The surface this nanobody covers is a mostly helical patch, edged by loops, on a bacterial PhnB-like domain-containing protein. Every structure described here, and every gain, loss or unchanged result, is computed rather than measured.

Target sequence: MPKNTICLWFDKDAEAAARFYAATFPDSAVGDVTRAPGDYPDGKQGEVLVVGFTVAGIPCIGLNGGPTFKHNEAFSFQISTEDQEETDRYWNAIVGNGGQESECGWCKDKWGISWQITPRVLMDALAAGGDEAKRAFNVMMTMKKIDVAAIEAARRG

Starting nanobody: QVQLQESGGGLVQAGGSLRLSCAASGHTTNIFTMGWFRQAPGKEREFVGAINLLNGRTSYADSVKDRFTISRDNAKNTVYLEMNNLKPEDTAVYYCAAARRVLLDEDDEEEYDYWGQGTQVTVSS

Backbone model:
Amino acid sequence: MPKNTICLWFDKDAEAAARFYAATFPDSAVGDVTRAPGDYPDGKQGEVLVVGFTVAGIPCIGLNGGPTFKHNEAFSFQISTEDQEETDRYWNAIVGNGGQESECGWCKDKWGISWQITPRVLMDALAAGGDEAKRAFNVMMTMKKIDVAAIEAARRG
Amino acid sequence: QVQLQESGGGLVQAGGSLRLSCAASGHTTNIFTMGWFRQAPGKEREFVGAINLLNGRTSYADSVKDRFTISRDNAKNTVYLEMNNLKPEDTAVYYCAAARRVLLDEDDEEEYDYWGQGTQVTVSS
């Protein structure tokens, strides 16, 4: 059993979300499902309460806690990508399955969880520092999904 | 729009092997699952297997598990169905299909948006 596990709050769709992540990202899987042993304010005995899952090697659980809490940008997963094709596929998978675009490579999934789809070239550009990082940062600020070619061009000046 | 074209069908003796191909063209960055279905004469179309284009995982109908393998060629937007140890009951028109969504129920044909024209596989005894 891992020492550290991310718990994500869901209204009632933890299992559907876990299956989506397992089908979307590498090194991802749905684990054990725990059903409610008794009634609680937002659910009944026998309904799915907790779903174990892994997202790109990170152990998580989903909790069907009811409608009280909503996700926001204060927590996000960052998924690195190697090129534009991989970037497009993850972005289009999330946004095209009930998600929503945002800025600077951010998007939300159907359940409101935030994702950063971040090509390696962008991470490298920002890590380089100096004018290269400044140019890459400035062009990134104009984007929703990251345009790898535009980042590459910005790096060269 | 995505267009799918199957190829590789034909006549083969029982116990033999055959490889089907499905080439995808058009807006292929918007498809996330490709599947194979088949329809034998007088029967409903049935699921054969699928591949998730994001993580490469495959799934198969029980009737073909361990005999059929799905793979892909990333460079050519092509998916293959390798069929081994073929039986007369494998005789059918084989269809390639693609979905614009990441599918959770890959065997549900209603979830697939694009379909090829089909290729005939006939397994003689």

Residues are numbered sequentially along each chain, not by an antibody scheme. Each step mutates the current lead, the best design so far.

## Step 1: Proline at 102

The starting nanobody has no reliable modelled placement, so the contacts of its CDR3 residue Val102 are unknown. Does proline in place of Val102 improve predicted recognition of the target?

Result: No, predicted recognition worsens. The placement stays uncertain, though proline may constrain the loop unfavourably.

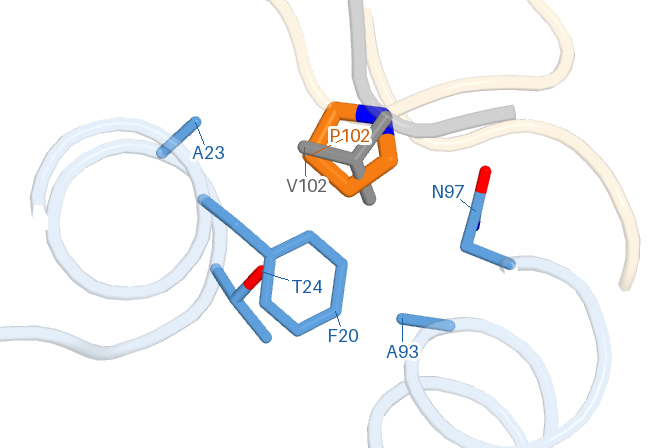
Proline in place of Val102 near target Phe20, Ala23 and Ala93, with the old side chain gray, the new one orange and target residues blue. Only one of the repeated predictions is pictured each time, with dashes for its possible hydrogen bonds; the discussion ignores those that don't recur across predictions.

## Step 2: Alanine at 102

With the smaller alanine in place of Val102, how well is the nanobody expected to bind?

Result: Probably less well than before. There is still no dependable placement, but alanine may offer too little hydrophobic surface.

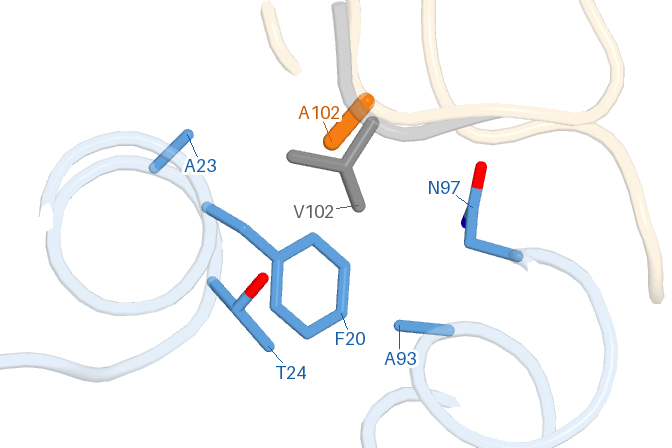
Alanine in place of Val102, near target Phe20, Ala23 and Ala93.

## Step 3: Tyrosine at 102

Does the aromatic tyrosine in place of Val102 reduce predicted affinity?

Result: Yes, predicted affinity falls, again without a trustworthy placement. Rigid, smaller and larger replacements all lose, suggesting that valine's size and shape suit this position.

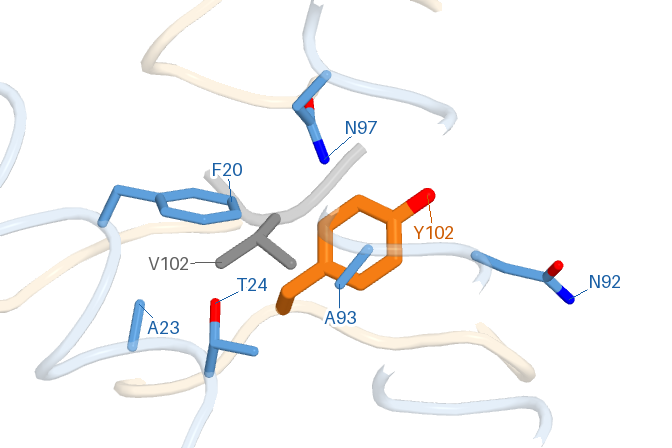
Tyrosine in place of Val102, near target Phe20, Ala93 and Asn97.

## Step 4: Position 111

The nanobody's Glu111, also in CDR3, has no known contacts. How does aspartate in place of Glu111 alter modelled recognition?

Result: Modelled recognition improves, and this becomes the current lead. Asp111 keeps the charge on a shorter side chain and makes no lasting target contact, so any benefit is presumably indirect.

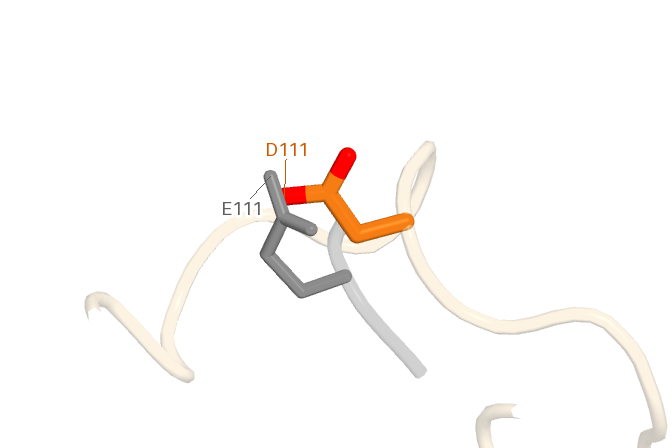
Aspartate in place of Glu111, with no target residue close enough to draw.

## Step 5: Positions 33 and 34

Neither Thr33 nor Met34, in CDR1, touches the target consistently. Do alanine in place of Thr33 and valine in place of Met34 together improve predicted recognition?

Result: Yes, predicted recognition improves, and both are kept. Neither new residue holds a target contact, but the nanobody's Thr29 now rests against target Glu85, and its Val102 against target Ala93. The smaller side chains may let the loops settle differently; their separate contributions are unknown.

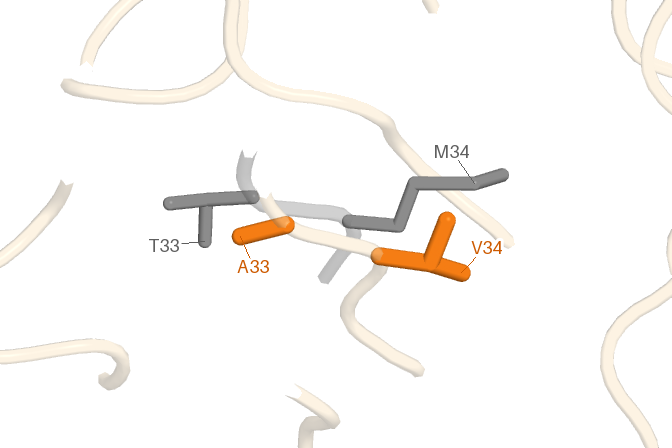
Alanine in place of Thr33 and valine in place of Met34, with no target residue close enough to draw.

## Step 6: Serine at 29

Thr29 in CDR1 lies against target Glu85, Asp88 and Arg89, and its backbone hydrogen-bonds to target Asn92. With serine in place of Thr29, how well is the nanobody expected to bind?

Result: Probably less well than before. Ser29 only grazes Asn92, and the nanobody's Phe32 loses contact with Arg89. Serine keeps the hydroxyl but lacks threonine's methyl group, which likely helps seat the loop.

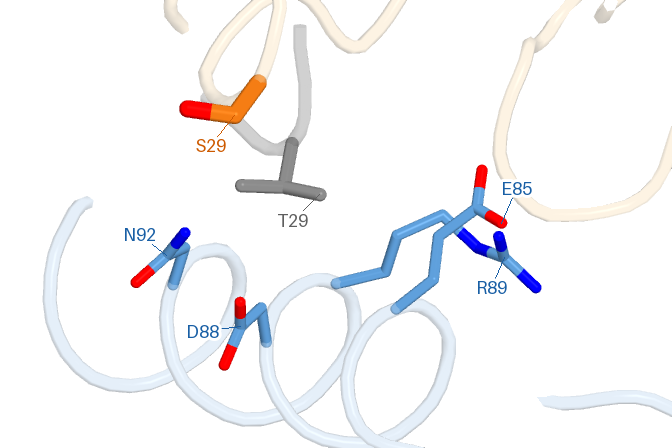
Serine in place of Thr29, beside target Glu85, Asp88, Arg89 and Asn92.

## Step 7: Position 101

Arg101 in CDR3 just brushes target Gly96 and Asn97. Does leucine in place of Arg101 reduce predicted affinity?

Result: Yes, predicted affinity drops, even though Leu101 packs against Asn97. The contacts do not explain this, but the polar edge of the site may suit a charged side chain better.

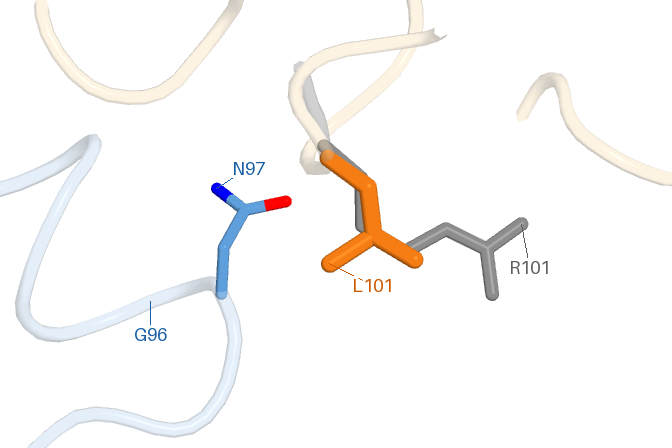
Leucine in place of Arg101, beside target Gly96 and Asn97.

## Step 8: Arginine at 104

Leu104 in CDR3 leans on target Arg19 and hydrogen-bonds to it through the backbone. How does arginine in place of Leu104 alter modelled recognition?

Result: Modelled recognition worsens sharply, and the nanobody can no longer be placed reliably. Repulsion between the new positive charge and Arg19 is a plausible cause.

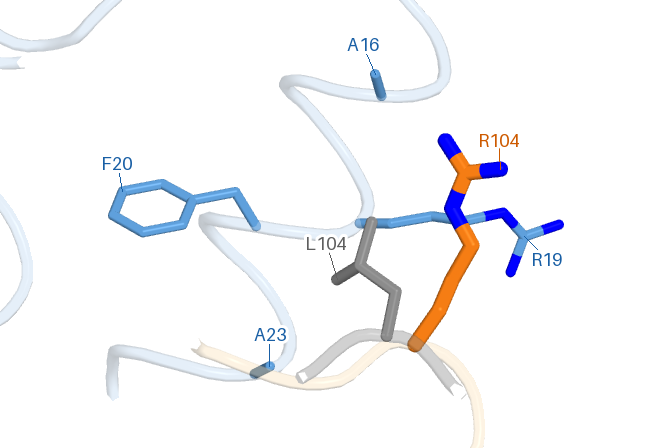
Arginine in place of Leu104, near target Ala16, Arg19 and Phe20.

## Step 9: Position 32

Phe32 in CDR1 sits against target Arg89, Asn92 and Ala93. Does tryptophan in place of Phe32 improve predicted recognition?

Result: No, predicted recognition is far worse, with no dependable placement. The larger double ring probably does not fit against this helix.

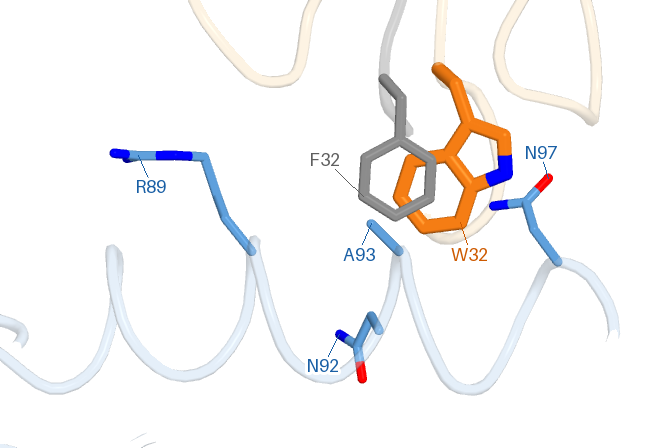
Tryptophan in place of Phe32, beside target Arg89, Asn92 and Ala93.

## Step 10: Positions 29 and 102

The nanobody's Thr29 touches target Glu85, Asp88, Arg89 and Asn92. Its Val102 nestles among target Phe20, Ala23, Ala93 and Asn97, with a backbone hydrogen bond to Asn97. With arginine in place of Thr29 and serine in place of Val102, how well is it expected to bind?

Result: Probably much less well, and the placement becomes uncertain. Arginine could crowd Arg89 despite the nearby acids, while serine is small and polar for a largely hydrophobic spot. Either or both may be responsible.

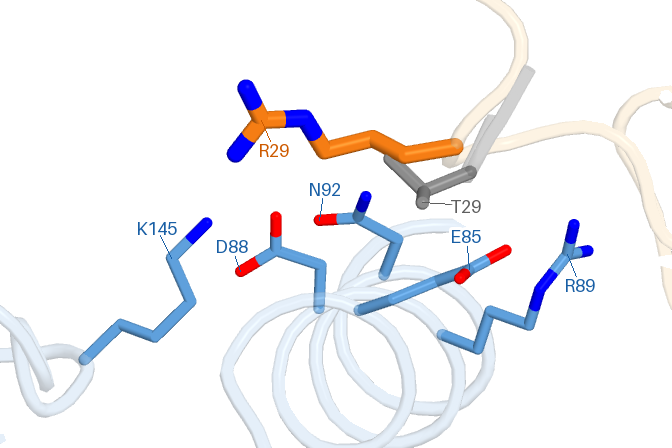
Arginine in place of Thr29, overlaid on the earlier design's pose near target Glu85, Asp88, Arg89 and Asn92.

## Step 11: Position 57

Arg57 in CDR2 hydrogen-bonds to the backbone of target Ala22 and Ser28. Does tryptophan in place of Arg57 reduce predicted affinity?

Result: Yes, predicted affinity falls steeply, and no convincing placement remains. A rigid ring probably cannot reproduce arginine's long reach and multiple hydrogen-bond donors.

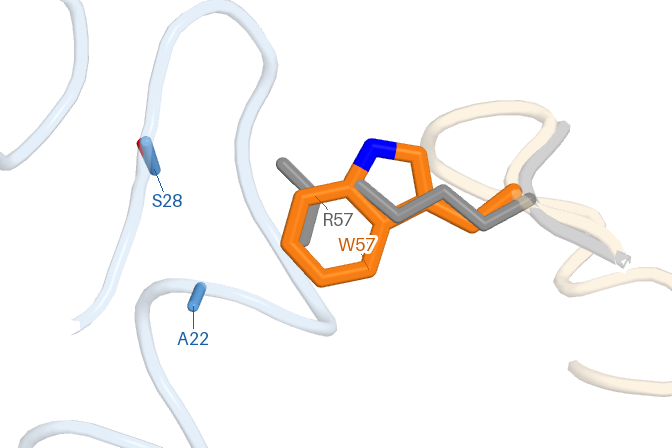
Tryptophan in place of Arg57, near target Ala22 and Ser28.

## Step 12: Position 108

Asp108, in an acidic stretch of CDR3, has no persistent target contact. How does asparagine in place of Asp108 alter modelled recognition?

Result: Modelled recognition improves, giving a new current lead. Asn108 also holds no contact, but the interface shifts. The nanobody's Ile31 gains a backbone hydrogen bond to target Arg89, and its Leu103 meets target Arg19 and Phe20. Meanwhile its Thr29 leaves target Glu85, and its Leu104 lets go of Arg19. Removing a charge may change how CDR3 sits.

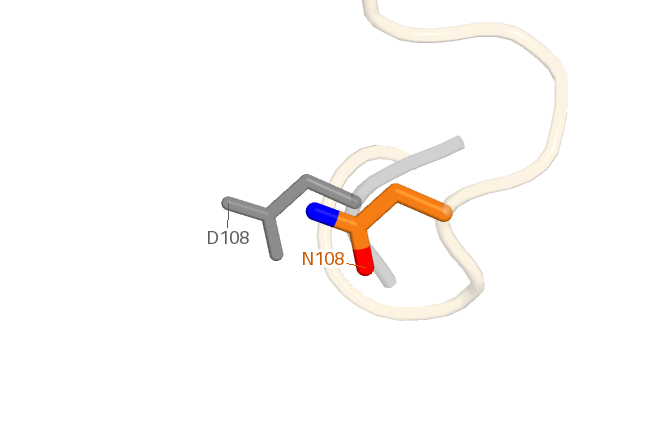
Asparagine in place of Asp108, with no target residue close enough to draw.

## Step 13: Position 30

Asn30 in CDR1 hydrogen-bonds to target Asn92. Does leucine in place of Asn30 improve predicted recognition?

Result: No; predicted recognition is about the same, and Asn30 stays. Leu30 packs against Asn92, which perhaps offsets the lost hydrogen bond.

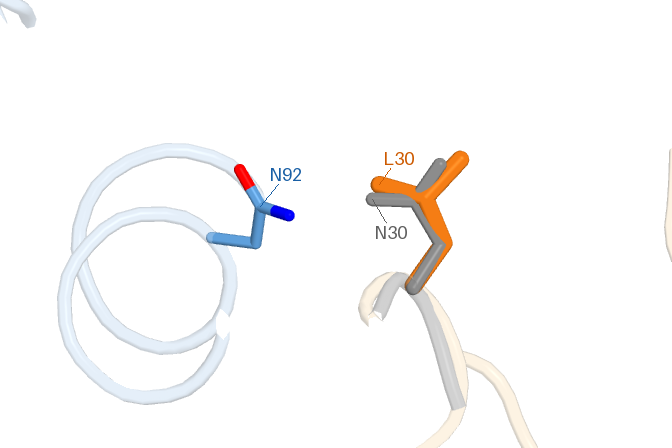
Leucine in place of Asn30, beside target Asn92.

## Step 14: Valine at 29

The nanobody's Thr29 now rests on target Asp88 and Arg89 and bonds to target Asn92 through both backbone and side chain. With valine in place of Thr29, how well is it expected to bind?

Result: Probably less well than before. Val29 scarcely reaches Asn92. The nanobody's Asn55 gains a hydrogen bond to the backbone of target Ala23, but its Thr28 and Ile31 lose theirs to Arg89, as does its Asn30 to Asn92. Valine keeps threonine's shape without the hydroxyl. Since serine also loses, both features seem to matter.

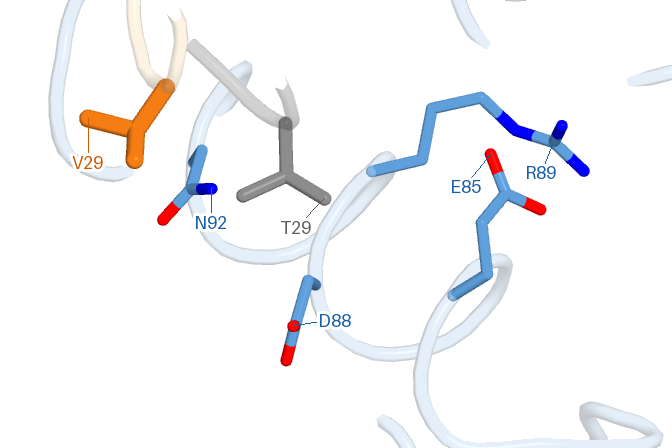
Valine in place of Thr29, beside target Asp88, Arg89 and Asn92.

## Step 15: Isoleucine at 104

In the current lead, Leu104 has no stable target contact. Does isoleucine in place of Leu104 reduce predicted affinity?

Result: No, predicted affinity rises, and the mutation is kept. Ile104 makes no lasting contact either, but Leu53 in CDR2 now packs against target Arg89. Isoleucine may subtly reshape CDR3 while staying uncharged, unlike arginine.

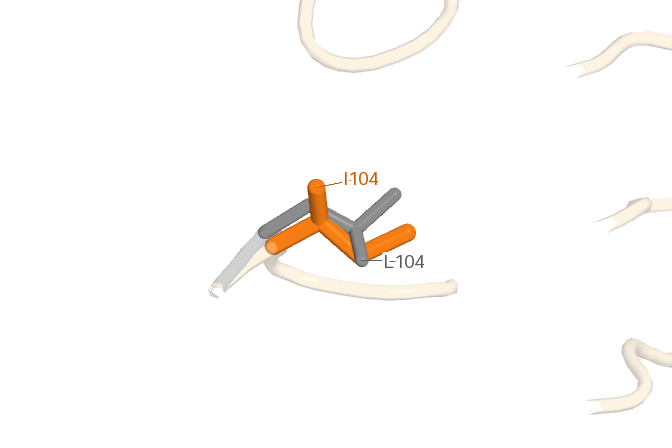
Isoleucine in place of Leu104, with no target residue close enough to draw.

## What the target wants

The best design carries Ala33, Val34, Ile104, Asn108 and Asp111. It is predicted to bind far better than the start, with a confidently modelled interface.

Final nanobody: QVQLQESGGGLVQAGGSLRLSCAASGHTTNIFAVGWFRQAPGKEREFVGAINLLNGRTSYADSVKDRFTISRDNAKNTVYLEMNNLKPEDTAVYYCAAARRVLIDEDNEEDYDYWGQGTQVTVSS

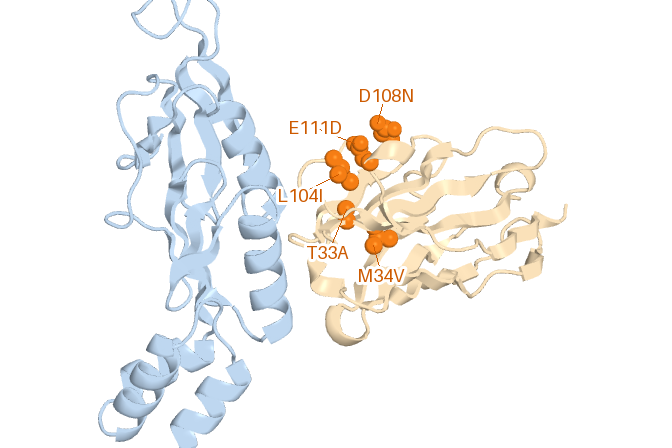
The final complex, with the target pale blue, the nanobody pale orange and side chains that differ from the start as orange spheres.

Around target Arg89 and Asn92, the predictions favor a closely fitted CDR1. Nanobody residues 28 and 31 offer backbone hydrogen bonds to Arg89, while Thr29 and Asn30 bond to Asn92. Position 29 appears to need threonine's branch and hydroxyl, and position 32 prefers phenylalanine to tryptophan. Position 30 tolerates leucine.

On the more hydrophobic surface, the models favor aliphatic side chains: the nanobody's Val102 against target Phe20, Ala23, Ala93 and Asn97, its Leu103 against Arg19 and Phe20, and its Leu54 against Thr24, Arg89, Tyr90 and Ala93. The nanobody's Asn52 and Asn55 bond to the target backbone at Ala23 and Ala22. Of these, only position 102 is probed by mutation.

The predictions argue against resizing or stiffening nanobody position 102, and against arginine at 104, tryptophan at 57 or leucine at 101. They favor preserving the contact residues and making modest changes at loop positions that hold no steady contact themselves.